Client: The target is an epsilon-class glutathione S-transferase from the locust Locusta migratoria, and the binder is a small designed protein.

Target sequence: MPVTLYHFPASPPSRIALAAAKVVGVDVDVKIVDLFAKEQLKEEFVKFPVLFLGKTSVEDSVKASAYEAIGFLEKFLEASGWVAGDHLTIADVACAVTATSMQAIGLDFSGYPKTKDWIERCKKIPGFQEANEEGAEIFGERVRSRLPPNHLAP

Starting binder sequence: MSFIEEIREIVDEFFKENPEWNEEFSEEEKEEIFELIKKEYERMASKLPESEHSSFNKVFEFELGQAFQMALSFPPKDFKELFKKLVKLNN

Computed backbone of the complex, before any changes:
Amino acid sequence: MPVTLYHFPASPPSRIALAAAKVVGVDVDVKIVDLFAKEQLKEEFVKFPVLFLGKTSVEDSVKASAYEAIGFLEKFLEASGWVAGDHLTIADVACAVTATSMQAIGLDFSGYPKTKDWIERCKKIPGFQEANEEGAEIFGERVRSRLPPNHLAP
Amino acid sequence: MSFIEEIREIVDEFFKENPEWNEEFSEEEKEEIFELIKKEYERMASKLPESEHSSFNKVFEFELGQAFQMALSFPPKDFKELFKKLVKLNN
Repeated sequence: MPVTLYHFPASPPSRIALAAAKVVGVDVDVKIVDLFAKEQLKEEFVKFPVLFLGKTSVEDSVKASAYEAIGFLEKFLEASGWVAGDHLTIADVACAVTATSMQAIGLDFSGYPKTKDWIERCKKIPGFQEANEEGAEIFGERVRSRLPPNHLAP
Repeated sequence: MSFIEEIREIVDEFFKENPEWNEEFSEEEKEEIFELIKKEYERMASKLPESEHSSFNKVFEFELGQAFQMALSFPPKDFKELFKKLVKLNN
């Protein structure tokens, strides 16, 4: 029996859910939910990506926290081929959805070469881009349309 | 309080706040979820100097919140099927 997933493609946590299912080979019955139309989003559900959407601007402290997280990711990838070690884990799927969402809204990854290489490896994981690509583009367009050009550059 | 104790509190609060999940998961199954999270944290933290653990713990805590939000995208019974596969991937 397929696993039921309530999915909102623009939401990174929702894309993590779909990507996780696809990567481990679980069939899903996707039921689309439009969370952009609802003002009653849980703070936790939309915390990181919706800090860029729900606050209408990105404070310097939020931007700095995003680059700090990318910095940790780079350090892990310098130490090993995958985020948590020498083989793929769910941490890679979750982090890659988040990282590609950060790229889509304009964060600059030029200073993080291991992360950039790892992102391209993650995109090749069977099921990953099927779950992530379109939603990340939607998320990116929505956020960028509300921000000044280069707002999220270092 | 140690960060591992904070992780346990986050897991306990998730089940407290979500009654359908609390009813669906046995105490043994809840412990398996906690142990998975703890193991993942320990793998990652071991790669960082202790001086960076405070900053990393904040990042890890945020990502854990995202993971629970991801779990809520599924009915709890359906997540149990996915969880079994996720455990295998992490091993």

Consultant: Each effect I report is read from how a structure prediction model scores the interface, so structures and outcomes alike are computed, not measured, and whether any design really binds is unknown.

Client: First round: tryptophan in place of Glu52, on the binder's helix 4. Glu52 forms a salt bridge with the target's Lys75. Is this mutation likely to hurt the interaction with the target?

Consultant: Yes, it is predicted to hurt it, so the starting design stays the best so far. Trp52 lies against the target's Phe72 and Lys75, but the binder's Leu48 loses its contact with Phe72. The likely reason is charge: tryptophan cannot pair with a lysine as glutamate does.

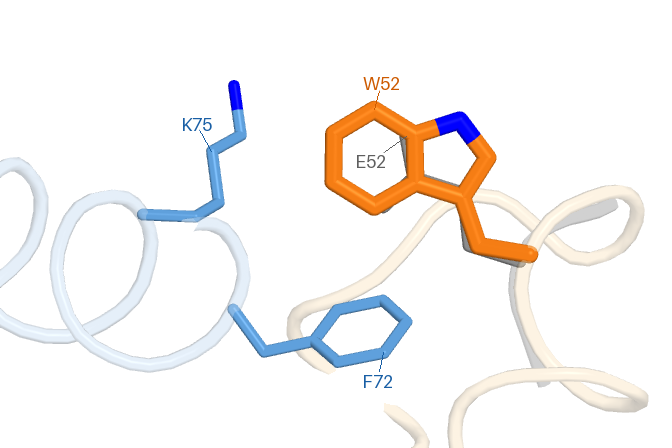
Tryptophan in place of Glu52, with the target's Phe72 and Lys75. Each close-up shows one of several predicted models, with close polar atoms joined by dashes; a bond that most other predictions lack is treated as absent in the text.

Client: Next, two mutations on helix 4: arginine in place of Gln66, which only grazes the target's Pro13, and aspartate in place of Ser73, whose backbone hydrogen-bonds with the backbone of the target's Tyr6. True or false: the pair makes a weaker binder.

Consultant: True, and by a large margin in the prediction; the best design so far is unchanged. Arg66 gains a hydrogen bond to the target's Thr98, and Asp73 keeps the backbone bond while pressing against Leu5. A charged side chain beside a greasy leucine is a plausible culprit, but the two mutations were not separated.

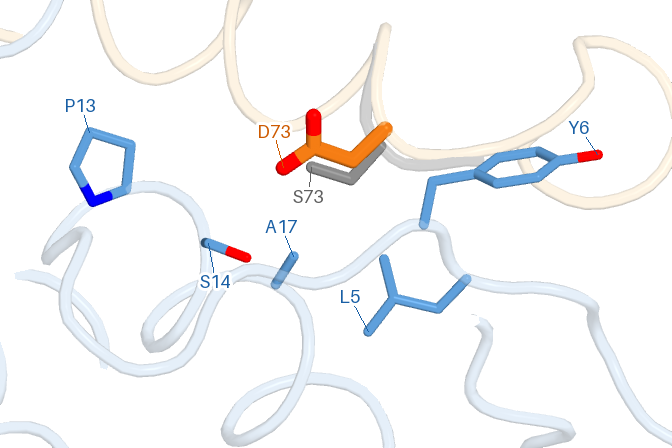
Aspartate in place of Ser73, with the target's Leu5, Tyr6, Pro13, Ser14 and Ala17.

Client: Now histidine in place of Leu48, in the loop after helix 3, with glutamate in place of Asn90, near the end of helix 5. Leu48 rests on the target's Phe72 and Phe76. Asn90 touches Ile90 and makes two hydrogen bonds, one from its backbone to His87 and one from its side chain to the backbone of Ile90. Does this double mutant bind the target worse?

Consultant: Yes, much worse by prediction, and it is not carried forward. His48 keeps Phe76 but loses Phe72, while Glu90 swaps its old contacts for Thr89. Histidine is more polar than leucine, so it probably suits the phenylalanines less well, though the glutamate may share the blame.

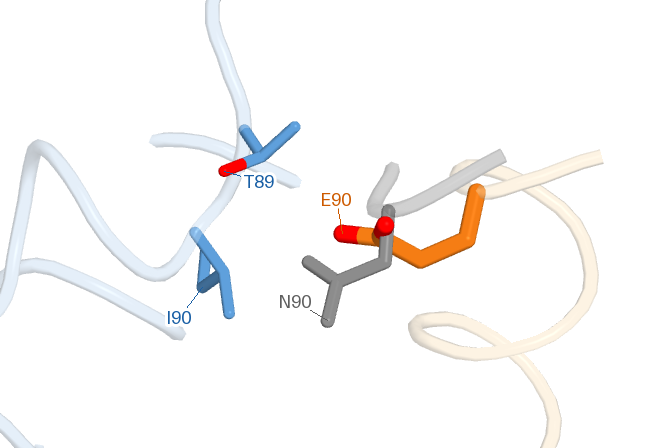
Glutamate in place of Asn90, with the target's Thr89 and Ile90.

Client: What happens to binding with leucine in place of Phe74, in the loop between helices 4 and 5, plus isoleucine in place of Asn90? Phe74 sits against the target's Val3, Leu5 and Ala17; Asn90 is as before.

Consultant: Nothing much: predicted binding is roughly unchanged, and the best design so far stands. Leu74 still covers Val3 and Leu5 but gives up Ala17, and Ile90 keeps only its contact with the target's Ile90. Leucine is smaller than phenylalanine but just as greasy, which may be why the pair is tolerated.

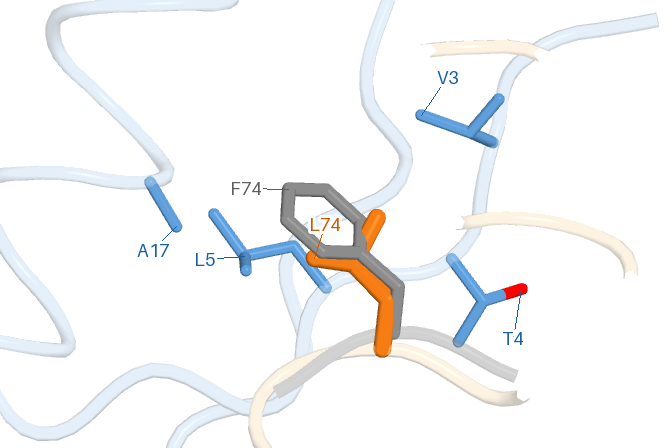
Leucine in place of Phe74, with the target's Val3, Thr4, Leu5 and Ala17.

Client: Would glutamine in place of Glu63, on helix 4, be considered an affinity-maturing change? Glu63 has only a glancing contact with the target's Thr98.

Consultant: Yes, it is predicted to mature affinity, and it becomes the best design so far. Gln63 makes only slight contact with Cys95 and Thr98, so contacts explain little of the gain. Removing a negative charge that had no partner may be what helps.

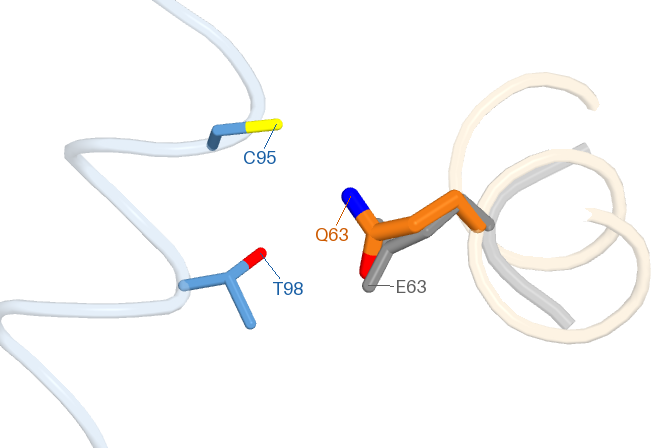
Glutamine in place of Glu63, with the target's Cys95 and Thr98.

Client: Take tryptophan in place of Phe74, which still sits against Val3, Leu5 and Ala17. Is this variant expected to keep, gain or lose binding?

Consultant: It is expected to lose a great deal, so it is dropped. Trp74 keeps the old contacts and adds the target's Ala21, Val26 and Val28. Meanwhile Ser73 loses its backbone bond with Tyr6, and Pro75 comes away from Thr4 and Tyr6. The larger ring probably displaces its neighbours.

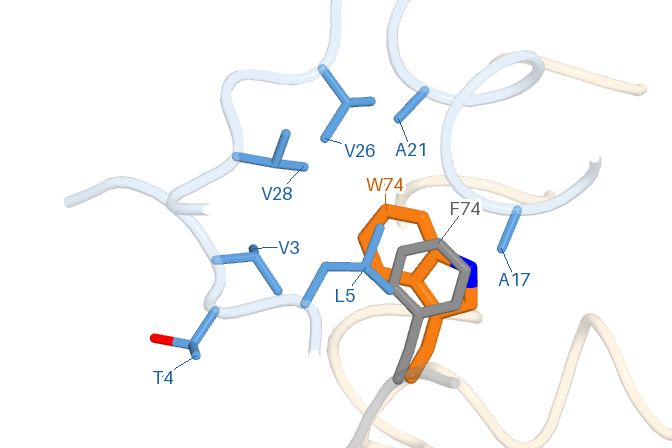
Tryptophan in place of Phe74, with the target's Val3, Thr4, Leu5, Ala17, Ala21, Val26 and Val28.

Client: Now lysine in place of Ser46, on helix 3 with no lasting target contact, together with methionine in place of Gln63, which brushes Cys95 and Thr98. Is the pair likely to hurt the interaction?

Consultant: No, it should help, according to the prediction, and both mutations are carried forward. Lys46 still finds no steady partner on the target, while Met63 settles against Ala94, Cys95 and Thr98. Methionine's greasy side chain may suit that patch, but the lysine's share is unknown.

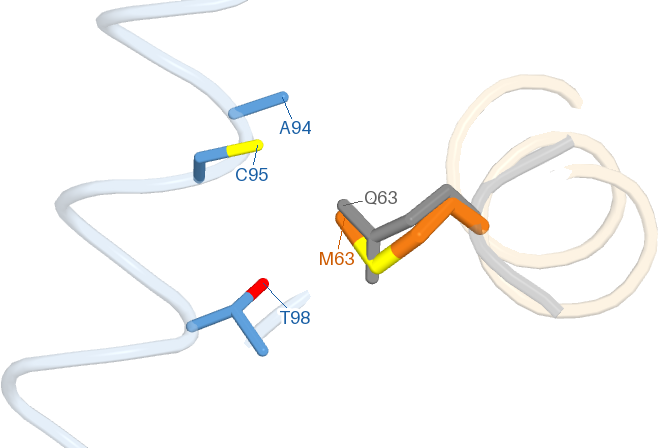
Methionine in place of Gln63, with the target's Ala94, Cys95 and Thr98.

Client: True or false: leucine in place of Glu40, on helix 3, with glutamate in place of Met63 makes a weaker binder. Glu40 hydrogen-bonds to the target's Thr89 and to the backbone of Ala91; Met63 covers Ala94, Cys95 and Thr98.

Consultant: True, it is predicted to be far weaker, and the best design so far keeps Glu40 and Met63. Leu40 makes only light contact around Ala84, Thr89, Ile90 and Ala91, and Glu63 just grazes Thr98. Leucine cannot replace the lost hydrogen bonds and glutamate restores a charge, so either could be responsible.

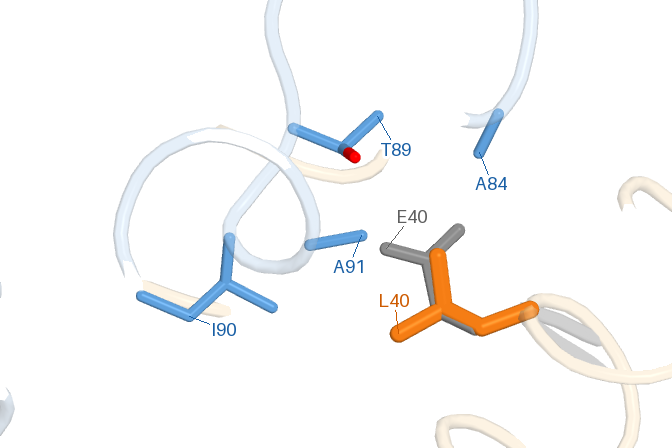
Leucine in place of Glu40, with the target's Ala84, Thr89, Ile90 and Ala91.

Client: Next come serine in place of Pro75, in the loop before helix 5, and tyrosine in place of Lys85, on helix 5. Pro75 touches the target's Thr4 and Tyr6; Lys85 lies along Val24 and Val26. Will this variant bind worse?

Consultant: No, about equally well by prediction, so neither mutation is adopted. Ser75 loses both of its contacts, while Tyr85 keeps both valines. Tyrosine's ring can probably cover them as well as lysine's carbon chain does.

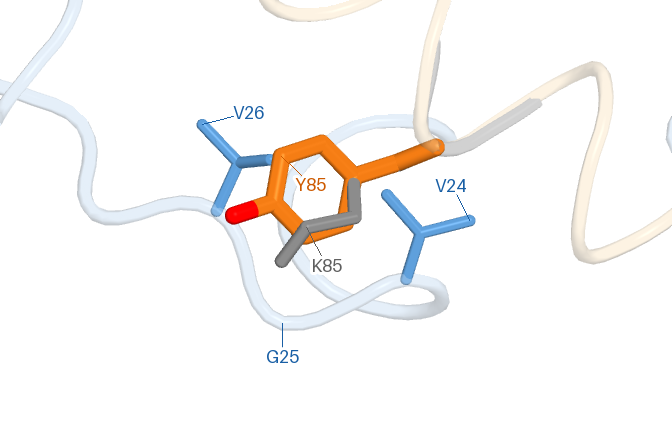
Tyrosine in place of Lys85, with the target's Val24, Gly25 and Val26.

Client: What happens if we go with methionine in place of Ser73, whose backbone bonds with that of the target's Tyr6?

Consultant: Predicted binding hardly moves, and the best design so far stays as it is. Met73 keeps the backbone bond and reaches Leu5, Tyr6, Ser14 and Ala17, while the binder's Asp78 loses a hydrogen bond to Thr4. That loss may offset the new greasy contact.

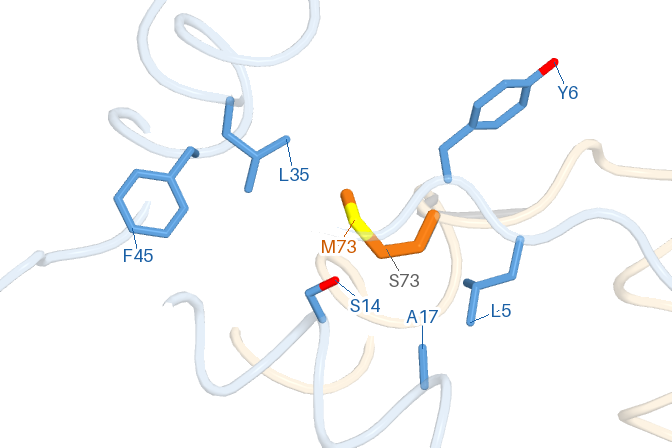
Methionine in place of Ser73, with the target's Leu5, Tyr6, Ser14, Ala17, Leu35 and Phe45.

Client: Would leucine in place of Glu40 plus phenylalanine in place of Met70 count as affinity-maturing? Glu40 has its hydrogen bonds to Thr89 and the Ala91 backbone; Met70, on helix 4, rests on the target's Ile16 and Ala17.

Consultant: No, the pair is predicted to erode affinity, and it is set aside. Phe70 adds Ala20 to its old contacts, but Leu40 again has only faint ones. The missing hydrogen bonds are a reasonable suspect, though phenylalanine's effect is not isolated.

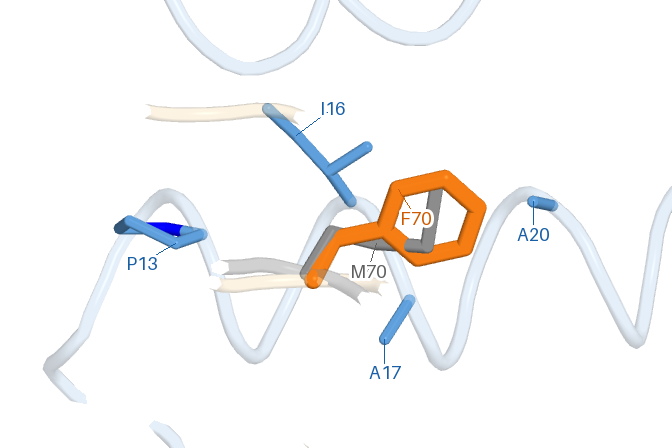
Phenylalanine in place of Met70, with the target's Pro13, Ile16, Ala17 and Ala20.

Client: Consider leucine in place of Phe62, on helix 4, with isoleucine in place of Glu81, on helix 5. Phe62 lies against the target's Phe48 and Leu51; Glu81 only skims Val3. Should we expect binding to be kept, gained or lost?

Consultant: A gain is predicted, and both mutations join the best design so far. Leu62 has no steady target contact, whereas Ile81 now sits against Val3. An uncharged, greasy side chain suits a valine better than glutamate does, which may account for the gain, but the pair was not split.

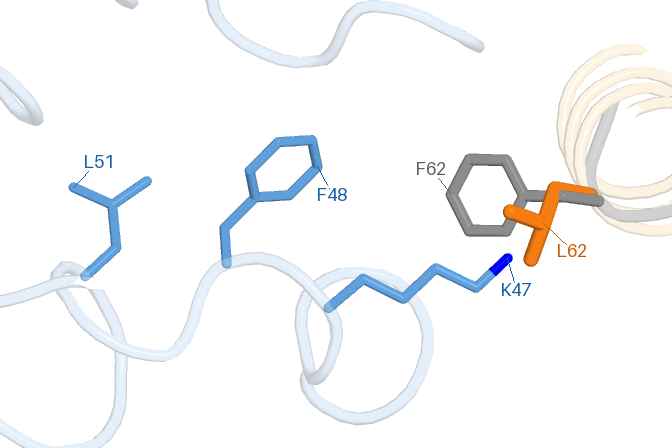
Leucine in place of Phe62, with the target's Lys47, Phe48 and Leu51.

Client: Now proline in place of Leu48 and phenylalanine in place of Leu86, on helix 5. Leu48 now touches the target's Phe72, Lys75 and Phe76; Leu86 touches Ile90. Is that likely to hurt the interaction?

Consultant: Yes, severely, by prediction, so both leucines stay. Pro48 holds only Phe76, while Phe86 spreads over Ala20, Val24 and Ile90. Proline is smaller than leucine and probably covers less of the target here, though the larger Phe86 could also contribute.

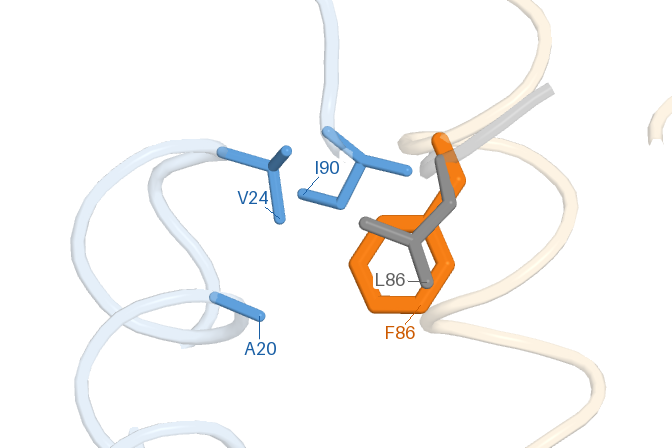
Phenylalanine in place of Leu86, with the target's Ala20, Val24 and Ile90.

Client: True or false: tyrosine in place of Phe56, on helix 4, and phenylalanine in place of Leu82, on helix 5, weaken the binder. Phe56 sits on the target's Phe72 and Phe76, and Leu82 on Ala21.

Consultant: True, the prediction is a weaker binder, and the best design so far is kept. Tyr56 holds both phenylalanines and Phe82 adds Ala20 and Val26, yet Glu40 loses its hydrogen bonds to Thr89 and the Ala91 backbone. The local contacts do not explain the drop; Glu40's losses might.

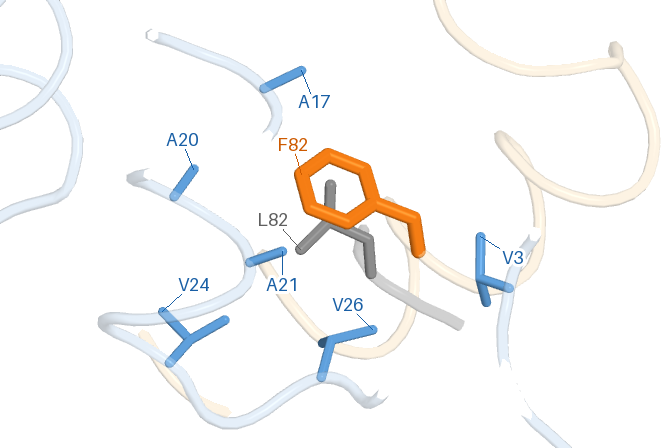
Phenylalanine in place of Leu82, with the target's Val3, Ala17, Ala20, Ala21, Val24 and Val26.

Client: Will arginine in place of Glu52 with leucine in place of Phe56 bind worse? Glu52 has its salt bridge with Lys75, and Phe56 its contacts with Phe72 and Phe76.

Consultant: Yes, far worse in the prediction, and neither is kept. Arg52 leans on Phe72 with its positive charge close to that of Lys75, and Leu56 reaches only Phe76. Swapping attraction for repulsion is the likeliest cause, with the smaller Leu56 perhaps adding to it.

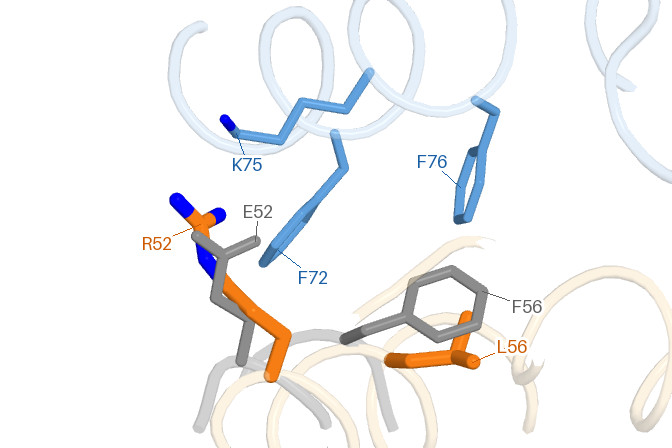
Arginine in place of Glu52 and leucine in place of Phe56, with the target's Phe72, Lys75 and Phe76.

Client: What happens with glutamine in place of Leu48 and serine in place of Asp78, on helix 5? Leu48 touches Phe72, Lys75 and Phe76; Asp78 touches Val3 and hydrogen-bonds to the backbone of Thr4.

Consultant: Predicted binding gets much weaker, so the best design so far is unchanged. Gln48 keeps both phenylalanines but not Lys75, and Ser78 retains Asp78's contacts. Glu40's hydrogen bonds disappear as well. Glutamine's polarity is a likely handicap against phenylalanine, though the pair leaves some doubt.

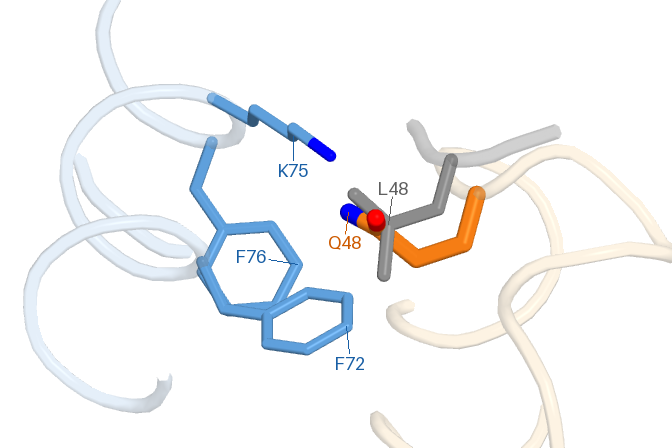
Glutamine in place of Leu48, with the target's Phe72, Lys75 and Phe76.

Client: Would isoleucine in place of Leu48 and methionine in place of Asn90 mature affinity? Leu48 is as before; Asn90 touches Thr89 and hydrogen-bonds to His87 and the Ile90 backbone.

Consultant: No, a large loss of affinity is predicted, and both are rejected. Ile48 keeps Phe72 and Phe76 but not Lys75, Met90 keeps only Ile90, and Glu40's hydrogen bonds vanish again. Isoleucine is as greasy as leucine, so its different shape may matter, or the loss may come from Asn90.

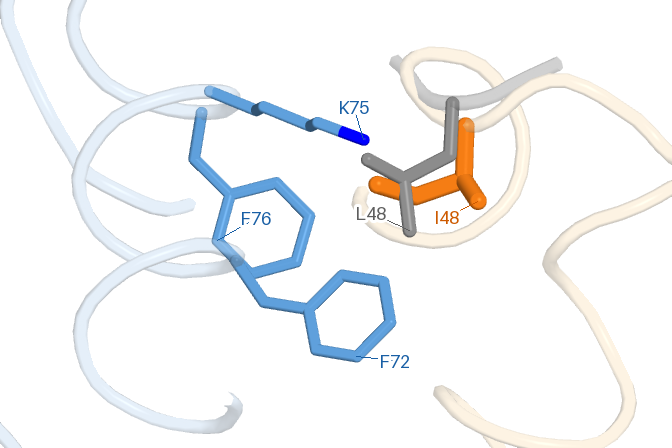
Isoleucine in place of Leu48, with the target's Phe72, Lys75 and Phe76.

Client: Which design is the overall best, then?

Consultant: The one carrying Lys46, Leu62, Met63 and Ile81, predicted to bind far better than the start.

Final binder sequence: MSFIEEIREIVDEFFKENPEWNEEFSEEEKEEIFELIKKEYERMAKKLPESEHSSFNKVFELMLGQAFQMALSFPPKDFKILFKKLVKLNN

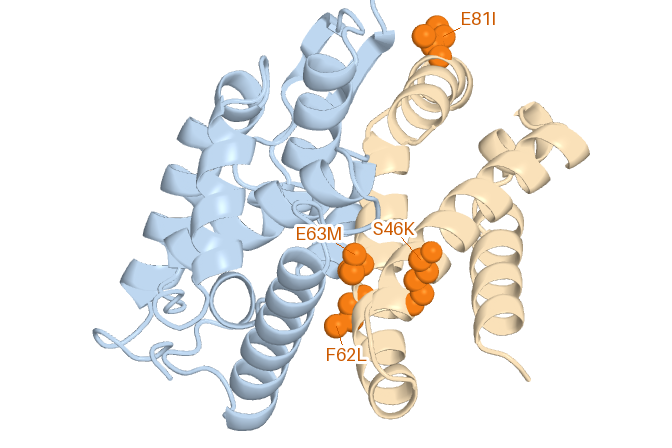
The whole final complex, target pale blue and binder pale orange, with side chains that differ from the start as orange spheres.

Client: What does this target want from a binder?

Consultant: The predictions favor a greasy side chain at position 48, facing Phe72 and Phe76, and specifically leucine: every replacement came with a large loss, though always alongside another mutation. Beside it, position 52 wants a negative charge for Lys75; tryptophan alone hurt, and arginine, in a pair, did worse. Keep Glu40 for its hydrogen bonds to Thr89 and the Ala91 backbone, since both pairs that replaced it with leucine lost ground.

Position 63 favors an uncharged side chain: glutamine helped by itself, methionine helped alongside Lys46, and a return to glutamate came with a large loss in a pair. Isoleucine at 81 suits Val3, but its benefit is not separated from that of Leu62.

At 74, phenylalanine fits the pocket of Val3, Leu5 and Ala17; leucine seems tolerable, but tryptophan is too much. Position 73 accepts methionine, while aspartate there is suspect. Serine at 75 and tyrosine at 85 are tolerated together. Asn90 is less clear: isoleucine was tolerated in one pair, while the losing pairs with glutamate and methionine also changed Leu48.

Above all, avoid unpartnered charge on greasy patches, positive charge near Lys75, and bulk added merely to gain contacts, because larger side chains often touched more of the target without any predicted gain.